Designing a minibinder against a Sphingomonadales urease

How can a small protein fit a surface where oily and charged groups lie side by side? This largely helical site on a urease from Sphingomonadales mixes aromatic rings and leucines with arginines and aspartates. Every binding verdict here is a prediction drawn from a modeled interface, so structures and outcomes alike are computed rather than measured.

The target sequence, possibly a single domain, is: MILPILLLASEPTIDCANAMTQTDMNVCSYRDFQSADRAMNEAWGKAAAAAKAADRQGPGGNFNRLLDAQRKWLAYRDAQCFAENGPREESGTIWPLQQNGCLKELTEARTKQLRAVVETGER

The 66-residue starting binder is: MTATEKLIEKAEDFLESQEESEDPEYEALTLLDPLKRAKMFSSVVPAPEEMYERVEELIDESEEVL

Here is the predicted structure of the unmutated complex.
Amino acid sequence: MILPILLLASEPTIDCANAMTQTDMNVCSYRDFQSADRAMNEAWGKAAAAAKAADRQGPGGNFNRLLDAQRKWLAYRDAQCFAENGPREESGTIWPLQQNGCLKELTEARTKQLRAVVETGER
Amino acid sequence: MTATEKLIEKAEDFLESQEESEDPEYEALTLLDPLKRAKMFSSVVPAPEEMYERVEELIDESEEVL
Repeated sequence: MILPILLLASEPTIDCANAMTQTDMNVCSYRDFQSADRAMNEAWGKAAAAAKAADRQGPGGNFNRLLDAQRKWLAYRDAQCFAENGPREESGTIWPLQQNGCLKELTEARTKQLRAVVETGER
Repeated sequence: MTATEKLIEKAEDFLESQEESEDPEYEALTLLDPLKRAKMFSSVVPAPEEMYERVEELIDESEEVL
């Protein structure tokens, strides 16, 4: 039974440098967003750790304020991309490309903000 | 292992040992967003129905942590 093993690998093999169909471009945009999301979560981990360290050395509250900001930013990102692109069920086959592009751009901008928090807090 | 399979494994490990976690709300937050995105875009990356059923279960369980 060779086919079930190959299907369990589950992610399509697409050359994103040469993505030409709508389906391929949608997959590639999702992968780009996944990459941006992973980078943001790494930056979040460092910013959260720095805030907790600062809380141990002072009056506290830094981590809780940062966590609240992150939760509200996630809600803002979703609302913004919904405002730009609308619901999936009212949209055409280009919707995943547009939505993933919006999510990626906002997520990359947030990552820069989170990295700056660590740099600013260094002293 | 695919990105979604790694995410599922990470979420399962967290939920099984969350009382040992120093910050379960932080971990739940970092898992919930990618889990919700995997569900939202499931039609873009086909996978076994059982994988996405598991993703839905993990979303529900992680939300209860928050």

Each mutant is compared with the parent sequence, meaning the best design up to that point.

If A47T and L66E go into the binder, is the complex more or less stable? Far less stable, by prediction. In the binder's loops, Ala47 has no lasting target contact and Leu66 only grazes target Arg71. The mutant cannot be placed reliably, and these sparse contacts do not explain why.

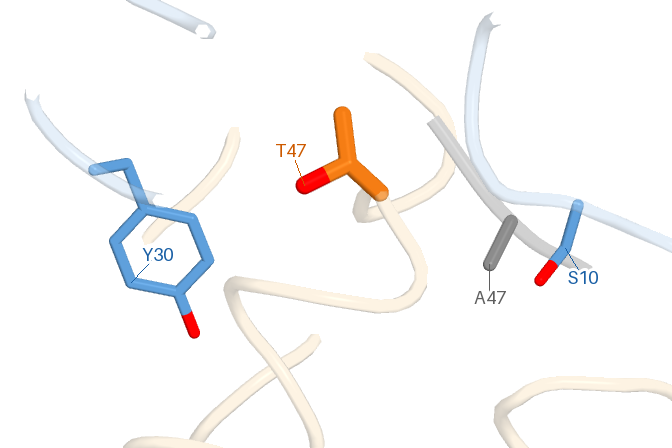
A47T overlaid on the parent pose near target Ser10 and Tyr30, with the old side chain gray, the new one orange and target residues blue. Dashes in these pictures mark polar contacts in a single prediction; the discussion ignores those that don't recur across predictions.

Is there a binding penalty from E25V with Y26S? Yes, a large predicted one. On the binder's second helix, Glu25 forms a salt bridge with target Arg71, while Tyr26 rests against target Trp44, Gly45 and Ala48. Losing either the charge or the ring could explain the mutant's uncertain pose.

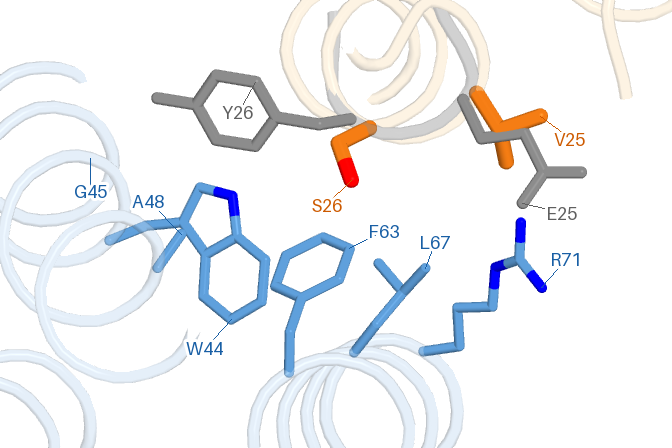
E25V and Y26S overlaid on the parent pose near target Trp44, Ala48 and Arg71.

Should you worry about M40G with F41Y? Yes, binding is predicted to worsen sharply, with no clear pose. Later in that helix, the Met40 backbone hydrogen-bonds to target Arg88, and Phe41 nestles among target Tyr30, Trp95, Pro96, Gln99, Asn100 and Leu103. Glycine may loosen the helix, or tyrosine's hydroxyl may fit poorly.

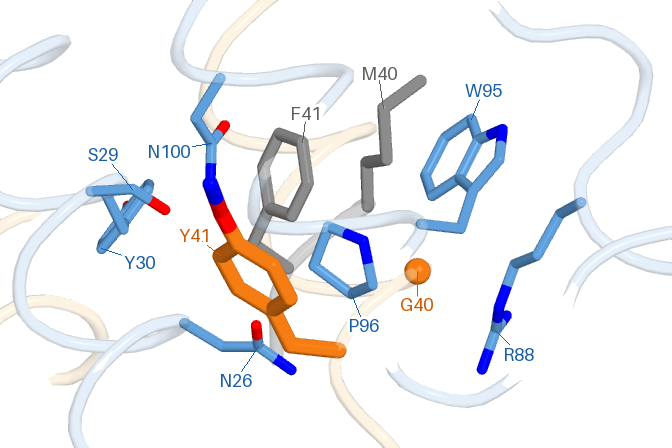
M40G and F41Y near target Tyr30, Arg88 and Trp95.

Does the mutant with F41G and V45T gain or lose affinity? It loses much of its predicted affinity and has no dependable pose. Glycine removes the binder's Phe41 ring, while threonine adds polarity where loop residue Val45 meets target Glu11 and Tyr30. Either could weaken packing.

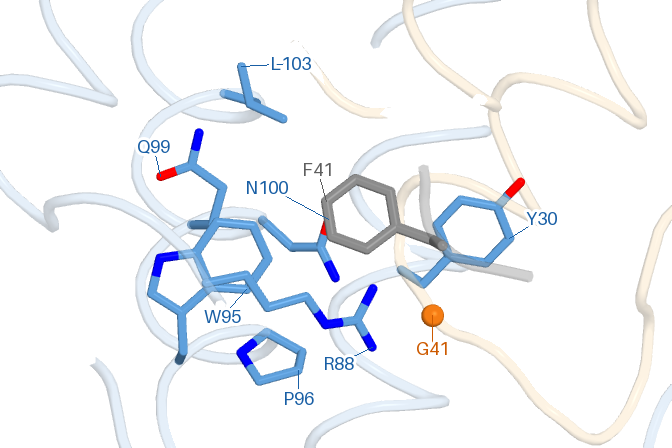
F41G overlaid on the parent pose near target Tyr30, Trp95 and Pro96.

Should E25M with Y26F be avoided? Yes, predicted binding drops and the pose is uncertain. The salt bridge to target Arg71 is again impossible, but binder position 26 keeps a ring, which may be why this pair costs less than valine and serine.

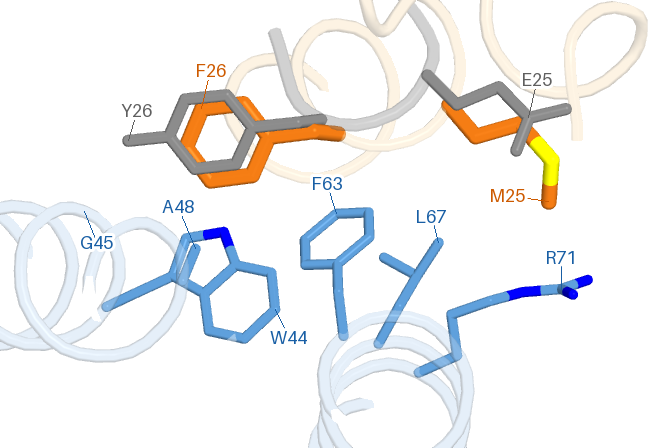
E25M and Y26F near target Trp44, Phe63 and Arg71.

Would F41Y with A47G make the complex more or less stable? Much less stable in the model, with no settled pose. Binder Ala47 has no steady partner, so suspicion falls on the hydroxyl added near target Trp95 and Pro96, though a more flexible loop could contribute.

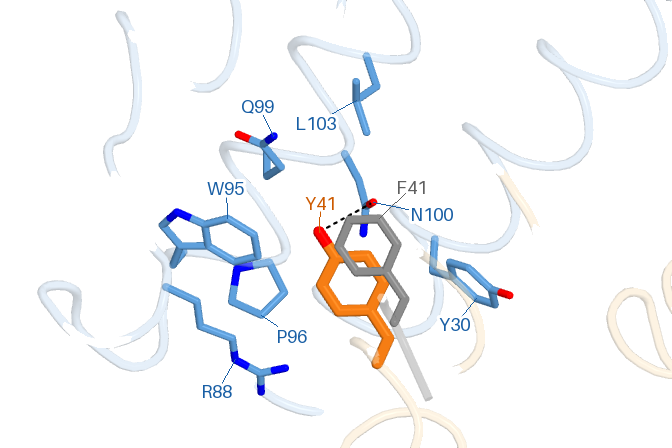
F41Y near target Trp95, Pro96 and Asn100.

Do E5K and D33L carry a binding penalty? Yes, a heavy one is predicted. Glu5, on the binder's first helix, makes no steady target contact. Asp33, on the second, touches target Leu74 and pairs with target Arg77, but lies near the like charge of target Asp37. Leucine would remove both attraction and repulsion. With two replacements and no reliable pose, the cause stays open.

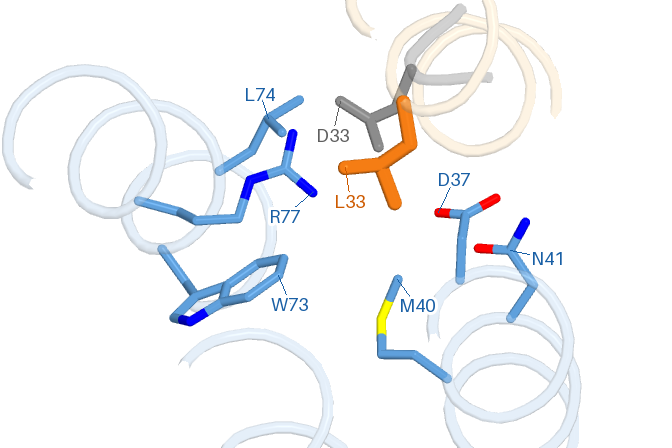
D33L near target Asp37, Leu74 and Arg77.

Is F41H alone a cause for concern? Yes, binding is predicted to worsen greatly, and the pose is unresolved. Histidine is smaller and more polar than phenylalanine, so it probably suits the pocket around target Trp95 and Leu103 less well.

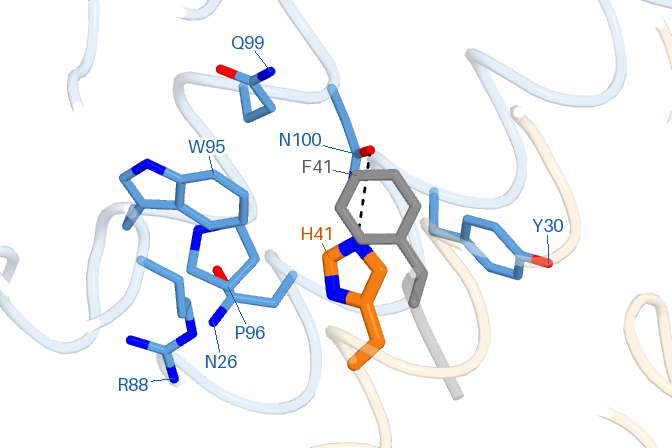
F41H near target Tyr30, Trp95 and Pro96.

Does the A38V mutant gain or lose affinity? It is predicted to lose a great deal. Ala38, on the binder's second helix, just brushes target Tyr30. Valine is bulkier and less comfortable in helices, so crowding or strain is plausible, though no trustworthy pose shows it.

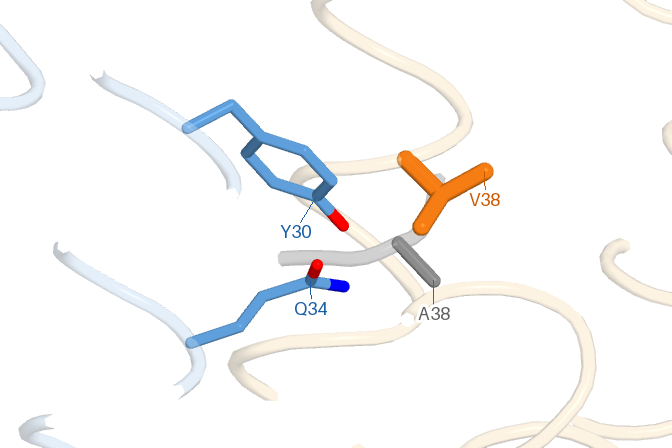
A38V near target Tyr30 and Gln34.

Is T2H with E25D a pair to avoid? Yes, computed binding falls and placement becomes uncertain. Binder loop residue Thr2 lies against target Ser10 and Glu11, where histidine may be too bulky. Aspartate keeps the charge of binder Glu25 but may not reach target Arg71.

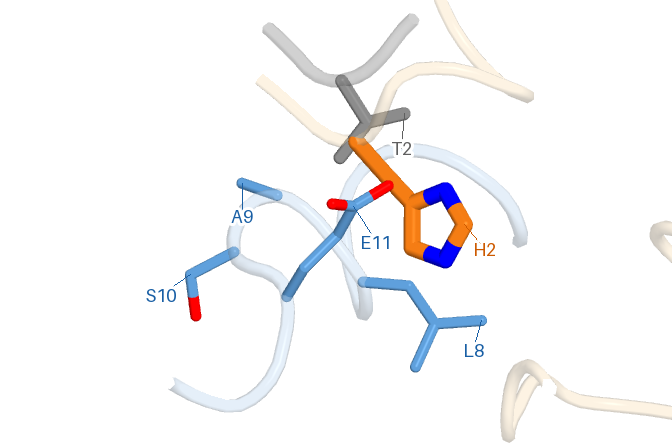
T2H near target Ser10 and Glu11.

With R37Y and A38V, is the complex more or less stable? The prediction is far less stable, without a clear pose. Arg37, on the binder's second helix, leans on target Phe33 and pairs with target Asp78, despite the nearby positive charge of target Arg77. Tyrosine cannot keep that salt bridge, but A38V is already damaging alone.

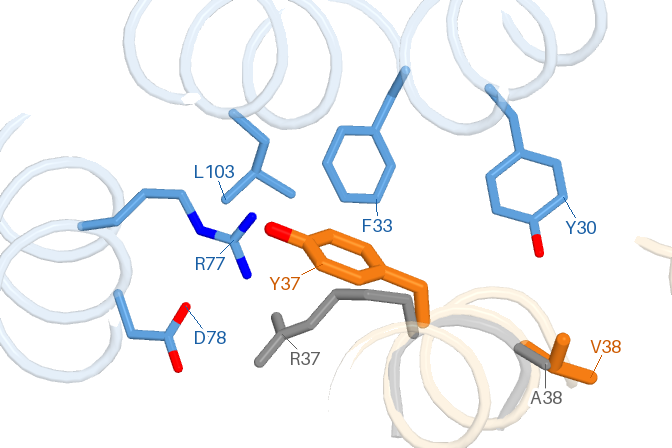
R37Y and A38V overlaid on the parent pose near target Tyr30, Phe33 and Asp78.

Any binding penalty from R37G with F41Y? Yes, a severe one is expected, and no firm pose emerges. Glycine gives up the side chain that reaches target Phe33 and Asp78. Tyrosine at binder position 41 again accompanies a loss, although its own effect is not isolated.

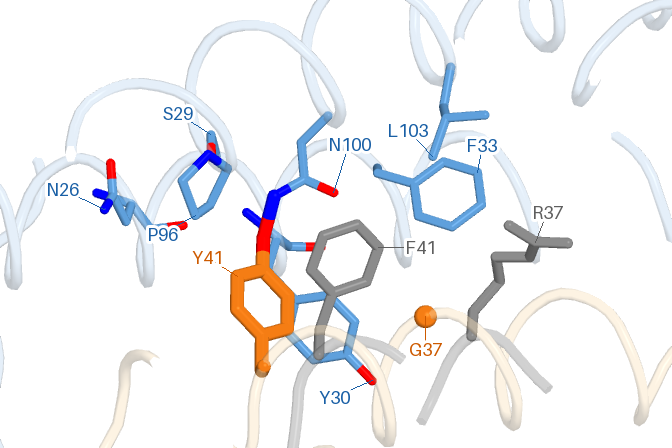
R37G and F41Y near target Tyr30, Phe33 and Pro96.

Should you worry about D33M? No, it is predicted to enhance binding greatly, and this mutant becomes the parent sequence. Binder Met33 gives up the salt bridge to target Arg77, escapes repulsion from target Asp37, and packs against target Met40, Trp44, Gln70 and Leu74. The pose shifts: binder Tyr26 gains target Phe63, and binder Leu29 gains target Trp44 and Leu67, while some packing on target Glu11, Gly45 and Lys52 disappears. Methionine's flexible reach may suit this oily patch better than branched leucine, though E5K clouds that comparison.

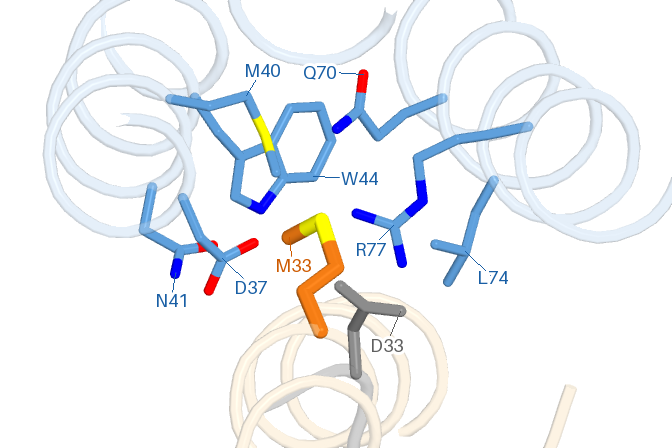
D33M near target Asp37, Met40, Trp44, Gln70 and Leu74.

Does adding D23S and Y26Q raise or lower affinity? It lowers predicted affinity steeply, leaving the pose in doubt. Binder loop residue Asp23 pairs with target Lys52 and touches target Phe63, while binder Tyr26 covers target Trp44, Ala48 and Phe63. The lost charge, the lost ring or both may be responsible.

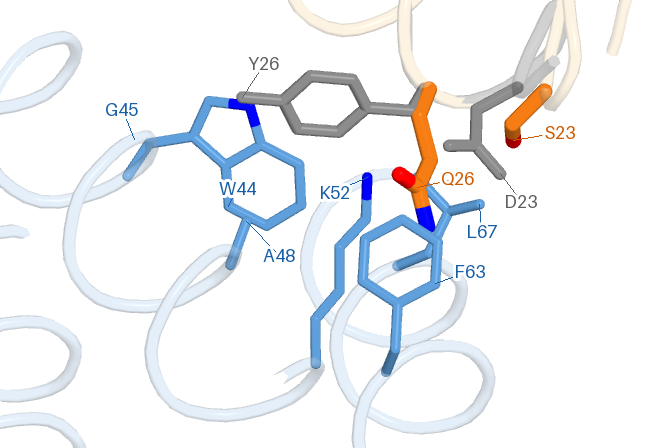
D23S and Y26Q overlaid on the parent pose near target Trp44, Lys52 and Phe63.

Should Y26M with Y52I be avoided? Yes, modeled binding drops sharply. Binder Met26 keeps target Trp44 and Ala48 but misses Phe63, and position 52, on the binder's third helix, loses a faint touch on target Ala9. The pose shifts, adding some packing but separating binder Leu29, Thr30 and Leu32 from target Leu67, Trp44 and Leu74, respectively. The Tyr26 ring may help seat the binder's helix.

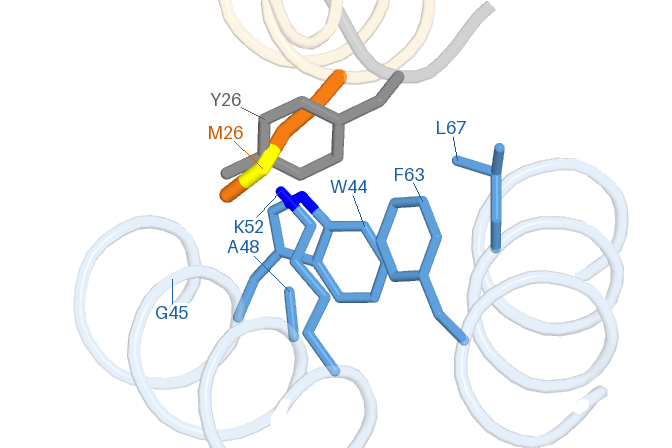
Y26M near target Trp44, Ala48 and Phe63.

Would L29V and E50L leave the complex more or less stable? Far less stable, by prediction, with no reliable pose. Leu29, on the binder's second helix, contacts target Trp44, Leu67, Gln70 and Arg71, whereas Glu50, on the third, has no regular partner. Valine's shorter reach is the likelier cause.

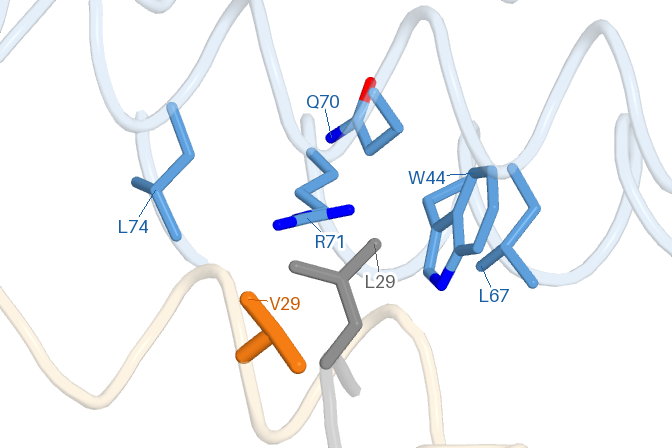
L29V overlaid on the parent pose near target Trp44, Leu67 and Gln70.

Is there a binding penalty from T30N with F41H? None; predicted binding improves, and both join the parent sequence. On the binder's second helix, Asn30 keeps threonine's hydrogen bond to target Trp44 without its packing. Binder Phe41 lies against target Glu11 and Tyr30 in this parent, and histidine retains both while adding a hydrogen bond to Glu11. Binder Val45 loses target Pro12. The more polar setting may explain why histidine is now accepted, although neither replacement can take sole credit.

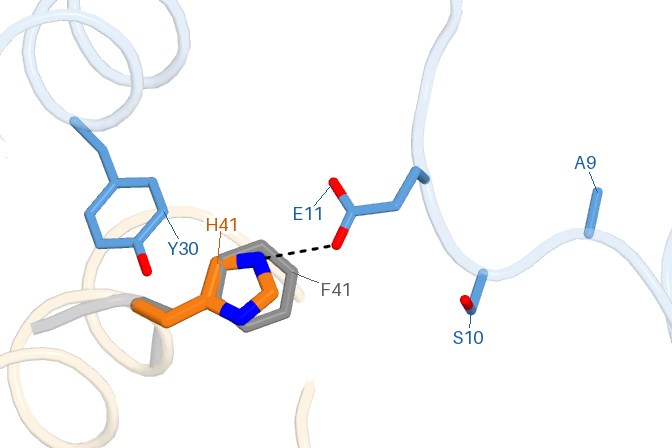
F41H near target Glu11 and Tyr30.

Are P34D and S42L a cause for concern? No, they are expected to enhance binding, and both are carried forward. On the binder's second helix, Asp34 replaces a proline with no steady contact and sits near the like charge of target Asp37, while Leu42 loses serine's slight touch on target Arg88. Binder Val44 gains target Pro96 as binder Ser43 loses it. The binder also gives up Leu29's packing on target Trp44 and His41's hydrogen bond. These contacts do not explain the gain, though a better-formed helix might.

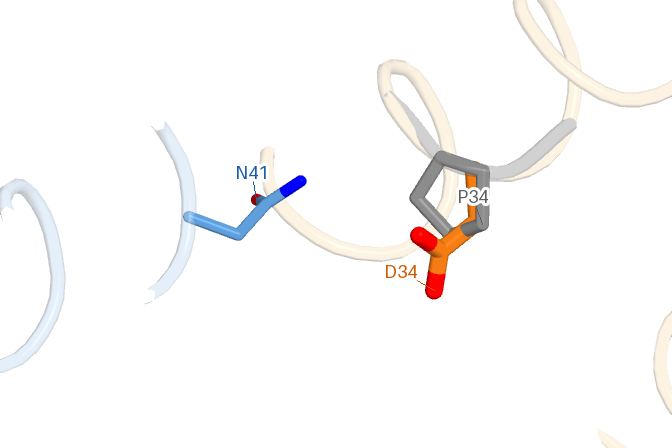
P34D near target Asn41.

The best design overall carries T30N, D33M, P34D, F41H and S42L, and is predicted to bind far better than the start, with a confidently modeled interface: MTATEKLIEKAEDFLESQEESEDPEYEALNLLMDLKRAKMHLSVVPAPEEMYERVEELIDESEEVL

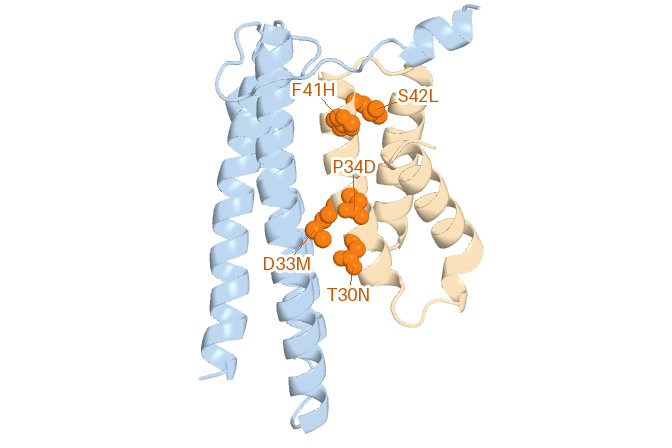
The final complex, with the target pale blue, the binder pale orange and side chains that differ from the start as orange spheres.

What does this target want from a binder? The predictions favor a helix that lays nonpolar side chains across two patches. At the patch around target Trp44, Phe63, Leu67 and Leu74, the clearest preference is for methionine over aspartate at binder position 33. Paired replacements also suggest keeping the binder's aromatic Tyr26 and full-length Leu29, with a hydrogen-bonding side chain at 30.

At the other patch, binder Met40 and Val44 together cover target Tyr30, Trp95 and Pro96, and binder His41 rests on that tyrosine. Between the patches, binder Lys36 and Arg37 supply positive charges for target Asp78 and Asp37, respectively.

The predictions disfavor valine at binder position 38 in the starting pose and, less directly, glycine in the contact helix or shorter side chains at 25, 26 and 29. The choice at binder position 41 appears to depend on its neighbors: phenylalanine is favored in the starting pocket, while histidine is accepted alongside Met33 and Asn30.